# Substitutions in a nanobody against the Doc toxin

The target is the death on curing protein (Doc toxin) from Cyanophyceae: MSQVSWLESALSDIQRHIETLQKSAPDAVDEFAEVIIHAGNSLETFPKRYPVVRQNSVIRKMPVPFGKYGYCLYYVVSDDDVLILQVMHGRESSPY

The starting nanobody, numbered sequentially along its chain: EVQLVESGGGLVQAGGSLRLSCVASGIDFSKSILAWYRQPPGNERDWVATIIETFTVYADSVKGRFTVSRDNAKNTLYLQMNSLEPEDTATYYCWDEFTDIWGQGTLVTVSS

The predicted pose of the binder on its target:
């Protein structure tokens, strides 16, 4: 099993999305947090199952269904470690 | 203006060591995702290693022999190459993921 860690920028992204949801869809906040954390922790097994963002990149993109546009987790894998770099809403520009 | 400048390449015998440097300007170096690539003669550019803060990732072909590191005070990315083999002969490039900017490259030739 791989060890999953979250970069400070990814945690900051989650908080930013929670704040947006608290204004627009407050009833969805708890489910959002649960879905995102569960999706990230699922990378403990078979972390390379999602594709890299482009040829020769090591950054992988995991789509997470939630709401109309969903979210994406951007992460890297090294041996038995997974590092989650960013959590982006489907309408946001890719950071990579 | 973003600029990446590699140095440290040269001719070395098999089994030898060499340290490459890449000096960056015009980027937020401490926050950047930085990588080394290499292009063997007549071949495509291959990924070698990436560093994200202190998290490092290596291609299987270089694990245990190469070490990527950086010095944020000097805006410099390093690649320490040990136990060099003729197959490591290539032009080595540094690359910044965020800006998609490449350096000009530095040639490493490993003789048998």
């Amino acid at each position: 099993m791989s060890q999953v860690s979250w970069l400070e920028s990814a945690l900051s992204d989650i908080q930013r999305h929670i704040e947006t949801l608290q204004k627009s869809a407050p009833d969805a906040v708890d489910e959002f947090a649960e879905v995102i954390i569960h999706a990230g922790n699922s990378l403990e097994t078979f972390p390379k199952r999602y594709p890299v963002v482009r040829q020769n990149s090591v950054i992988r993109k995991m789509p997470v269904p939630f709401g109309k546009y969903g979210y994406c987790l951007y992460y890297v894998v090294s041996d038995d470690d997974v590092l989650i770099l960013q959590v982006m809403h489907g309408r946001e520009s890719s950071p990579y | 203006e973003v600029q990446l400048v590699e140095s440290g390449g040269g001719l070395v015998q098999a089994g030898g060591s060499l340290r490459l440097s890449c000096v960056a300007s015009g980027i937020d170096f401490s926050k950047s995702i930085l990588a080394w690539y290499r292009q063997p003669p007549g071949n495509e550019r291959d990924w070698v290693a990436t560093i994200i803060e202190t998290f490092t990732v290596y291609a299987d072909s270089v694990k245990g022999r190469f070490t990527v590191s950086r010095d944020n005070a000097k805006n410099t990315l390093y690649l320490q190459m040990n136990s060099l083999e003729p197959e490591d002969t290539a032009t080595y490039y540094c690359w910044d993921e965020f800006t998609d900017i490449w350096g000009q490259g530095t040639l490493v030739t490993v003789s048998s």

Nothing here was measured; every structure and outcome is a computed prediction.

## F55I

In a word, the prediction for F55I was better. Phe55, in the binder's CDR2 loop, had rested against the target's Val76, Ser78, Asp81 and Leu83. The smaller, branched isoleucine met the target's Leu7 instead, and the pose shifted. The binder's Ile52 traded Val76 and Leu85 for Ile59, while the backbone of its Tyr58 gained a hydrogen bond to Ser78. The benefit may have come from this reseating. The design became the reference.

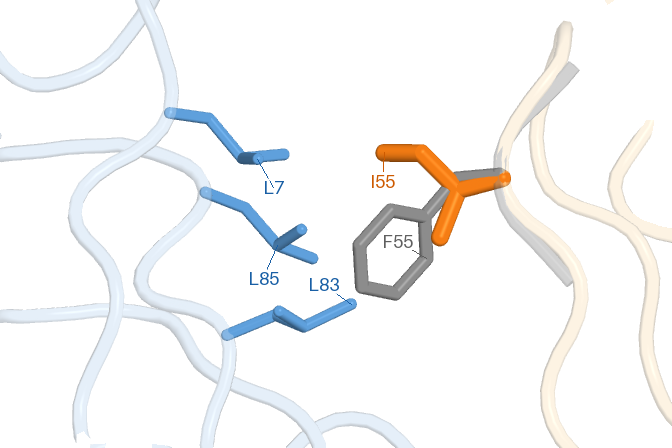
F55I near the target's Leu7, Leu83 and Leu85, old binder laid onto the new pose, with the old side chain gray, the new one orange and target residues blue. The close-ups each come from a single predicted structure, whose polar contacts are dashed; the text counts only contacts that most of the models share.

## I52S+T54I+V57I

With I52S+T54I+V57I, the binder's modelled hold on the target tightened. In CDR2, Ser52 gave up the contact with the target's Ile59, but Ile54 reached Leu85, where threonine had found no steady partner. Ile57 lay against the target's Val58 and Val76, where valine had touched Val76 and Ser78. Extra hydrocarbon plausibly suited this greasy surface, though no single substitution can take the credit. All three were carried forward.

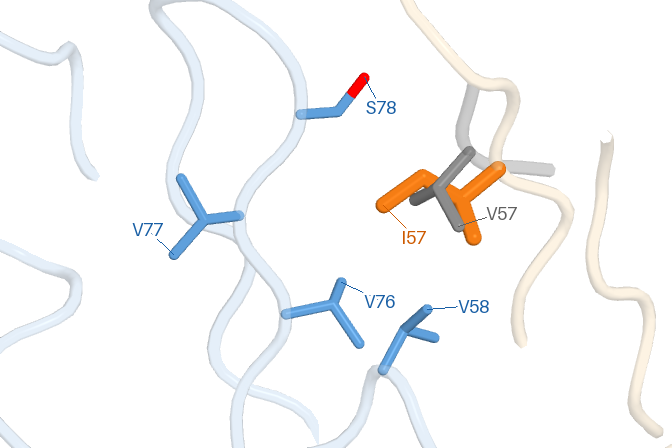
V57I beside the target's Val58, Val76, Val77 and Ser78.

## I55F

Predicted binding improved after I55F, which restored the original residue. Isoleucine had been touching the target's Leu83 and Leu85, whereas the phenyl ring spanned Ile59, Val76 and Leu85. With its neighbours changed, phenylalanine apparently had a hydrophobic seat that it lacked at the start, so the preferred residue depended on context. This design became the reference.

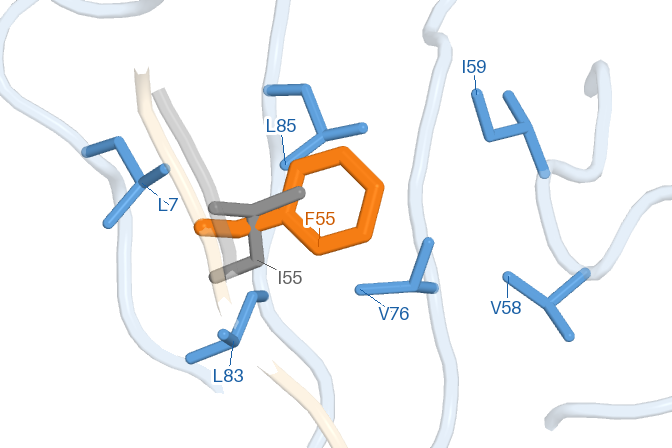
I55F among the target's Ile59, Val76, Leu83 and Leu85.

## F55W+I57L+E97D

F55W+I57L+E97D cost a great deal of predicted affinity, and the binder could not be placed reliably. In the reference, Phe55 and Ile57 shared the target's Val76, while Glu97 in CDR3 formed a salt bridge with the target's Arg54 and a hydrogen bond to Ser57. A larger ring, different branching and a shorter acid could each have disturbed that fit.

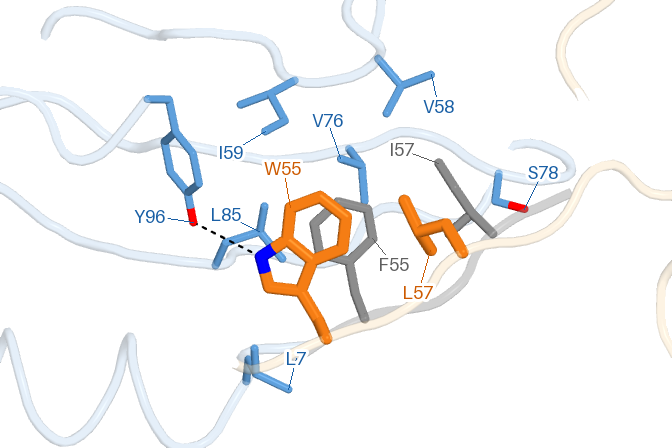
F55W and I57L with the target's Ile59, Val76, Ser78 and Leu85.

## I33D+I54V+F98H

For I33D+I54V+F98H, the computed result was a large loss against the reference, with no dependable pose. Ile33 in CDR1 and Phe98 in CDR3 had both leaned on the target's Tyr96, and Ile54 on Leu7 and Leu85. Making the tyrosine's partners more polar while trimming residue 54 may have stripped away too much nonpolar contact.

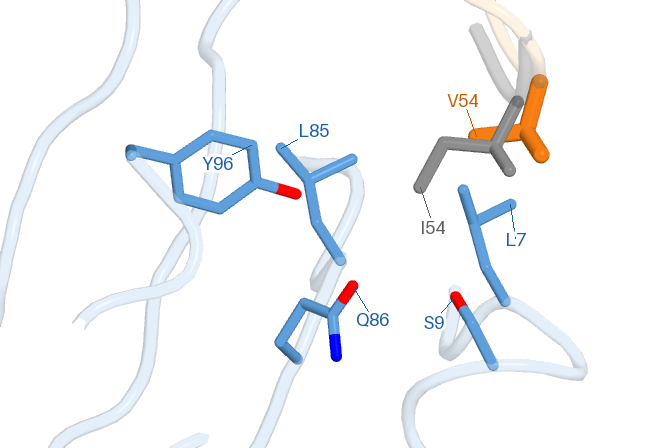
I54V near the target's Leu7 and Leu85, laid onto the reference pose.

## W95S

The predicted verdict on W95S was much worse. The broad indole of Trp95, in CDR3, had covered the target's loop residues Asn56 and Ser57. Serine offers almost none of that surface, and no convincing complex emerged. The ring probably supported this contact, and perhaps the shape of CDR3 too.

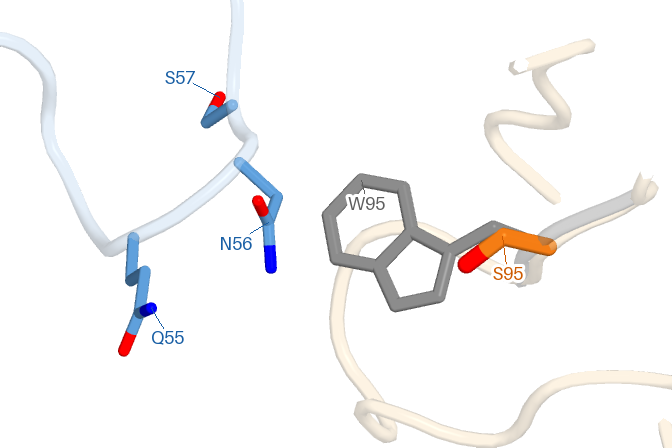
W95S by the target's Gln55, Asn56 and Ser57, laid onto the reference pose.

## F55W

With F55W alone, the predicted grip loosened. Tryptophan kept the target's Ile59 and Leu85, added Leu7 and hydrogen-bonded to Tyr96, but left Val76. Although other binder residues found new contacts, Ile54 lost Leu85, and the framework's Tyr37 and Thr50 stopped nestling against Asn56 and Val58. The bigger ring seems to have fitted at its neighbours' expense.

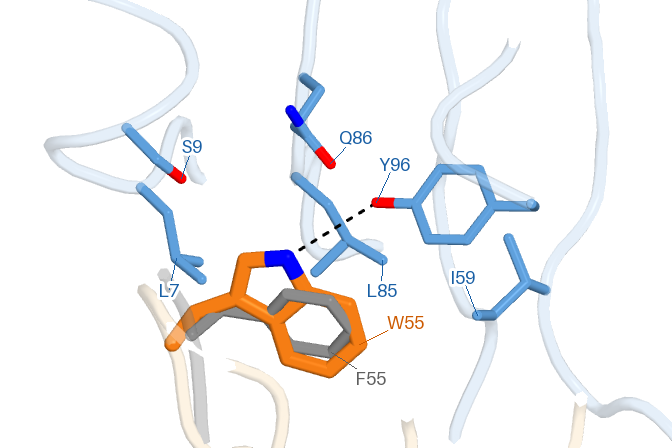
F55W with the target's Leu7, Ile59, Leu85 and Tyr96, old binder laid onto the new pose.

## I54Q+Y58N+E97W

Modelled binding deteriorated sharply after I54Q+Y58N+E97W, leaving the pose uncertain. Glutamine put a polar amide where Ile54 had met the target's leucines, and tryptophan removed the charge that had paired with Arg54. The binder's Tyr58 had bonded to Ser78 through its backbone, which asparagine could in principle also do. This design could not apportion the loss.

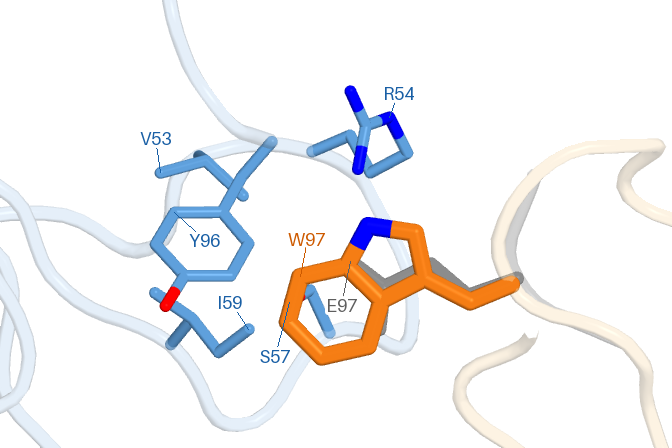
E97W near the target's Arg54 and Ser57, laid onto the reference pose.

## F55L

As a result of F55L, much predicted affinity was lost. Leucine still touched the target's Val76 and Leu85 but no longer Ile59, and a new contact between the binder's Phe98 and Pro95 did not compensate. In this setting, being hydrophobic was apparently not enough without the flat ring's reach.

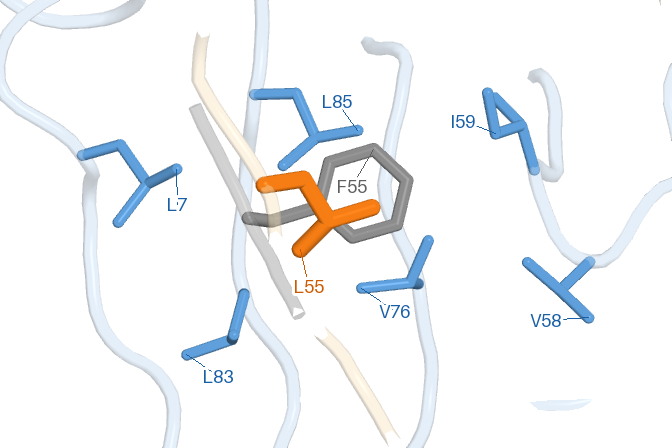
F55L among the target's Ile59, Val76 and Leu85.

## I54F+F55V+I57D

The I54F+F55V+I57D design fell far below the reference in predicted binding and had no trustworthy pose. These CDR2 positions had together covered the target's Leu7, Ile59, Val76 and Leu85. The substitutions enlarged one, shrank the next and put a charge where Ile57 had met Val76, any of which could have spoiled the fit.

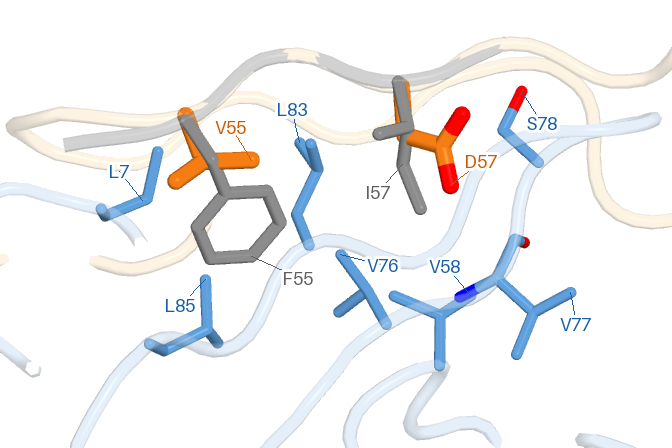
I57D and F55V near the target's Val76, Ser78 and Leu85, laid onto the reference pose.

## E97W

Summed up briefly, the forecast for E97W alone was far worse. Tryptophan could not reproduce glutamate's salt bridge to the target's Arg54, and it brought bulk to the site of the Ser57 hydrogen bond. The binder found no reliable placement, so this substitution could by itself account for the loss in I54Q+Y58N+E97W.

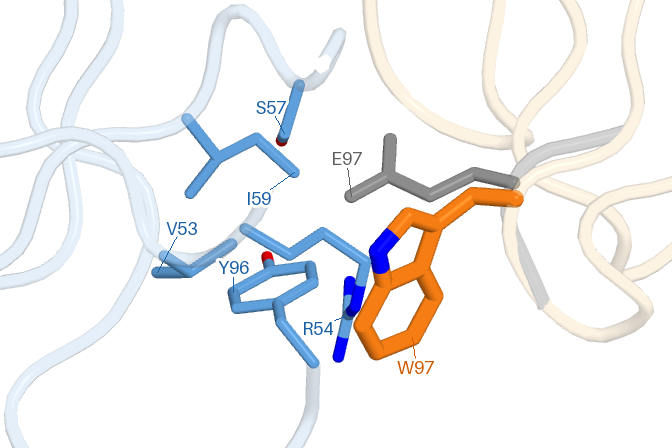
E97W by the target's Val53, Arg54, Ser57 and Ile59, laid onto the reference pose.

## I54V

With I54V, the computed hold weakened. Valine, one carbon smaller than isoleucine, kept the target's Leu7 but lost Leu85, suggesting that the extra length bridged the two. The decline was milder than with I33D+I54V+F98H, so the substitutions facing the target's Tyr96 probably contributed there.

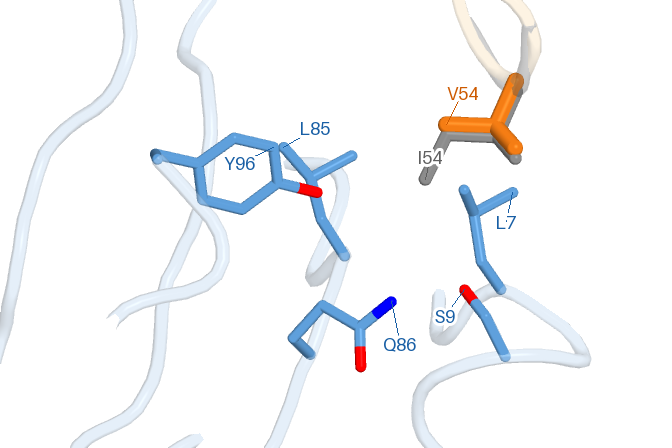
I54V beside the target's Leu7, Ser9 and Leu85.

## F55G+I57L+W95S

Predicted binding dropped steeply after F55G+I57L+W95S, and the binder adopted a different pose. Gly55 only grazed the target's Tyr96, Leu57 moved from Val76 and Ser78 to Ser9 and Gln86, and Ser95 had no lasting partner. Removing both aromatic side chains likely unmoored the binder; W95S had already been very costly alone.

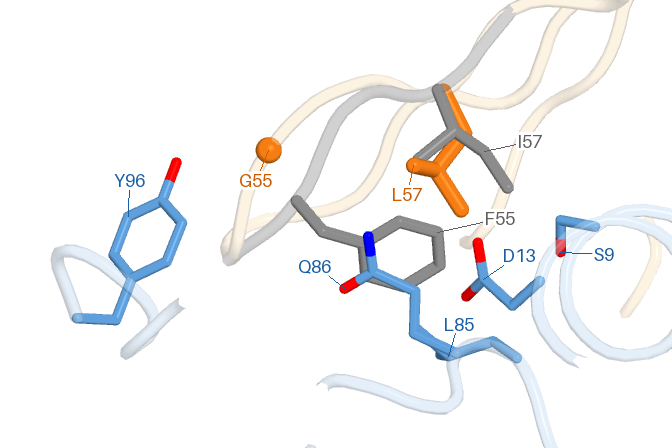
I57L and F55G with the target's Ser9, Gln86 and Tyr96, old binder laid onto the new pose.

## E97N

Much of the expected affinity went with E97N, and no well-defined complex remained. Asparagine can form hydrogen bonds, but it is shorter than glutamate and cannot make a salt bridge with the target's Arg54. Together with E97W, this suggested a need for glutamate's charge, its reach, or both.

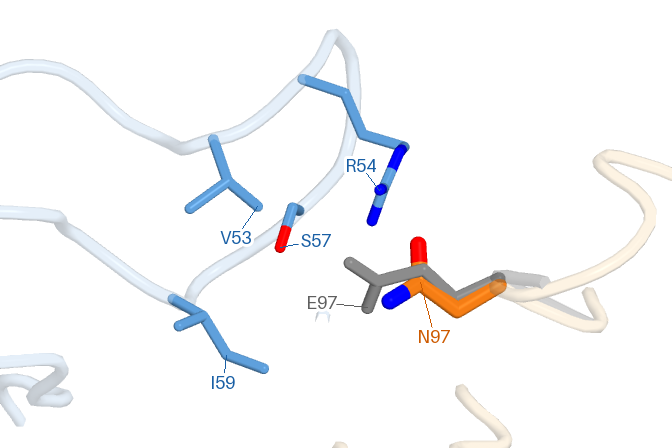
E97N near the target's Arg54 and Ser57, laid onto the reference pose.

## Y58N

For Y58N, the prediction was rough parity with the reference. This CDR2 position kept its backbone hydrogen bond to the target's Ser78, which evidently did not need the tyrosine ring. The binder's Lys63 lost its own hydrogen bond to Ser78 at little apparent cost. The reference kept Tyr58.

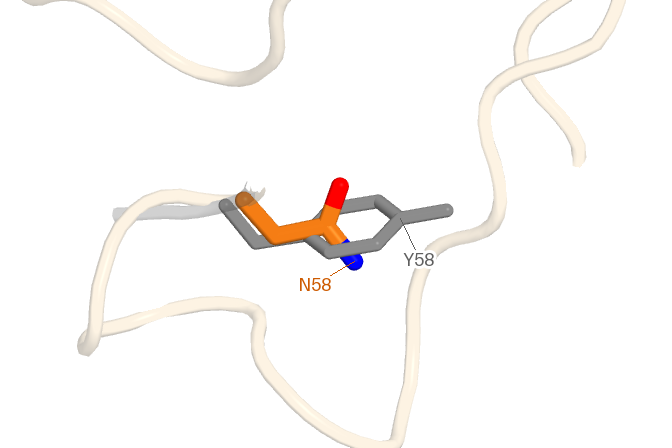
Y58N, with no target residue close enough to be drawn.

## T50G

In short, T50G was predicted to be much worse. Thr50, in CDR2, had sat against the target's Val58, and glycine left no side chain to do so. A new salt bridge from the binder's Lys63 to Asp81 did not make up for it. A gap at the interface or a more flexible backbone could explain the loss.

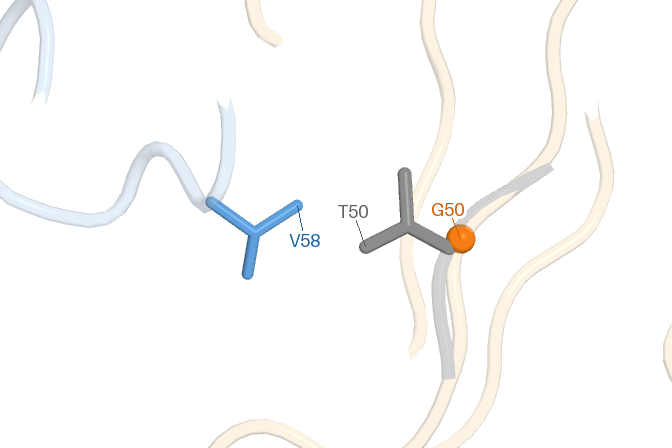
T50G next to the target's Val58.

## I57Y

With I57Y, the modelled hold slackened greatly. Tyrosine kept the target's Val76 and Ser78, added Val77 and Leu83, and hydrogen-bonded to the backbone of Ser78 and Asp81. However, the binder's Thr50 lost Val58, Ile54 lost Leu85 and Phe55 lost Val76. The long ring may have propped CDR2 away from its hydrophobic partners.

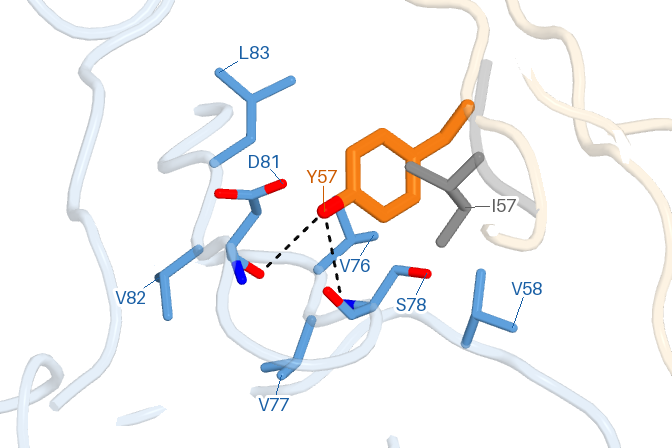
I57Y along the target's Val76, Val77, Ser78, Asp81 and Leu83.

## F55R

Computed binding deteriorated badly after F55R, with no credible pose. Arginine brought a positive charge to where phenylalanine had met the target's Ile59, Val76 and Leu85. Those side chains offer neither a countercharge nor hydrogen bonds, so burying arginine there was probably too costly.

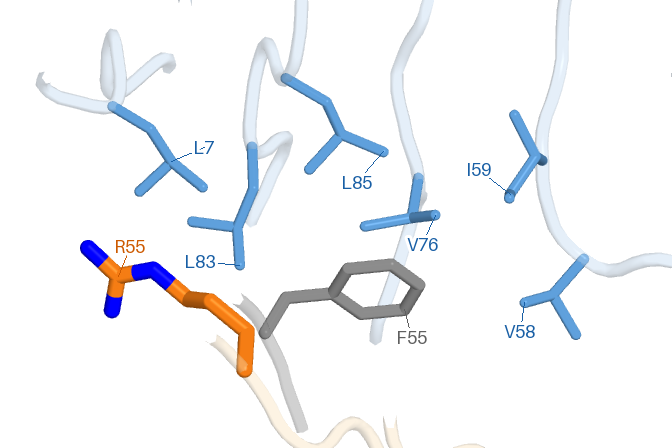
F55R near the target's Ile59, Val76 and Leu85, laid onto the reference pose.

## I54W

As a result of I54W, predicted affinity fell heavily. Isoleucine had fitted against the target's Leu7 and Leu85, while tryptophan merely brushed Leu7, Ser9 and Gln86. Despite new contacts elsewhere, the binder's Tyr37, Thr50 and Phe55 lost their close fit with Asn56, Val58 and Val76, respectively. The indole was probably too bulky for the site.

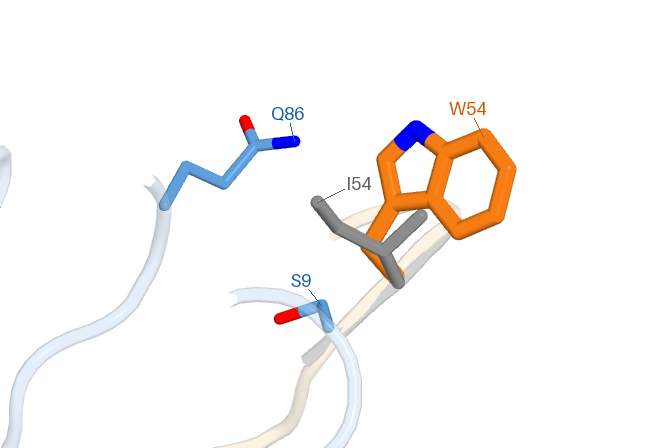
I54W by the target's Ser9 and Gln86, old binder laid onto the new pose.

## What this target wants from a binder

The best design was the reference established by I55F, which differed from the start by I52S+T54I+V57I. It was predicted to bind far better than the starting nanobody, with a confidently modelled interface.

Its sequence: EVQLVESGGGLVQAGGSLRLSCVASGIDFSKSILAWYRQPPGNERDWVATISEIFTIYADSVKGRFTVSRDNAKNTLYLQMNSLEPEDTATYYCWDEFTDIWGQGTLVTVSS

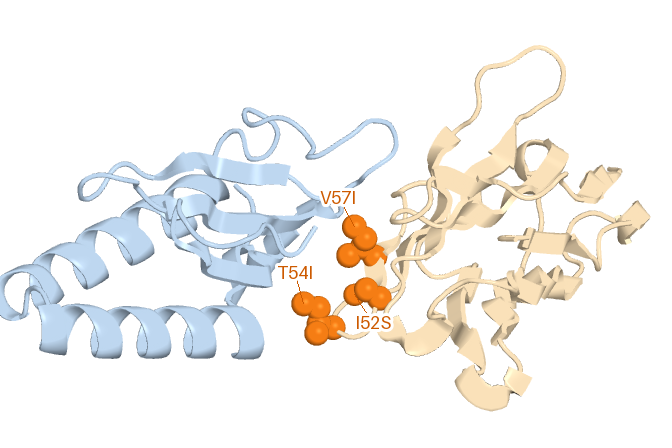
The final complex, target pale blue and binder pale orange, with side chains that differ from the start as orange spheres.

The predictions favor a closely fitted hydrophobic CDR2: isoleucine at binder position 54 for the target's Leu7 and Leu85, phenylalanine at 55 for Ile59, Val76 and Leu85, and isoleucine at 57 for Val76. Phenylalanine was preferred only once its neighbours had changed. The binder's Thr50 is favored against the target's Val58, while position 58 worked through its backbone and tolerated asparagine.

In CDR3, they favor Trp95 over the target's Asn56 and Ser57, and Glu97 paired with Arg54. Nonpolar side chains at binder positions 33 and 98 appear to suit the target's Tyr96, though neither was tested alone.

The predictions argue against putting charge into the hydrophobic patch, neutralizing Glu97, or shrinking residues 50, 54, 55 or 95 of the final design. They also disfavor oversized rings at 54, 55 and 57, which made new contacts while their neighbours lost established ones.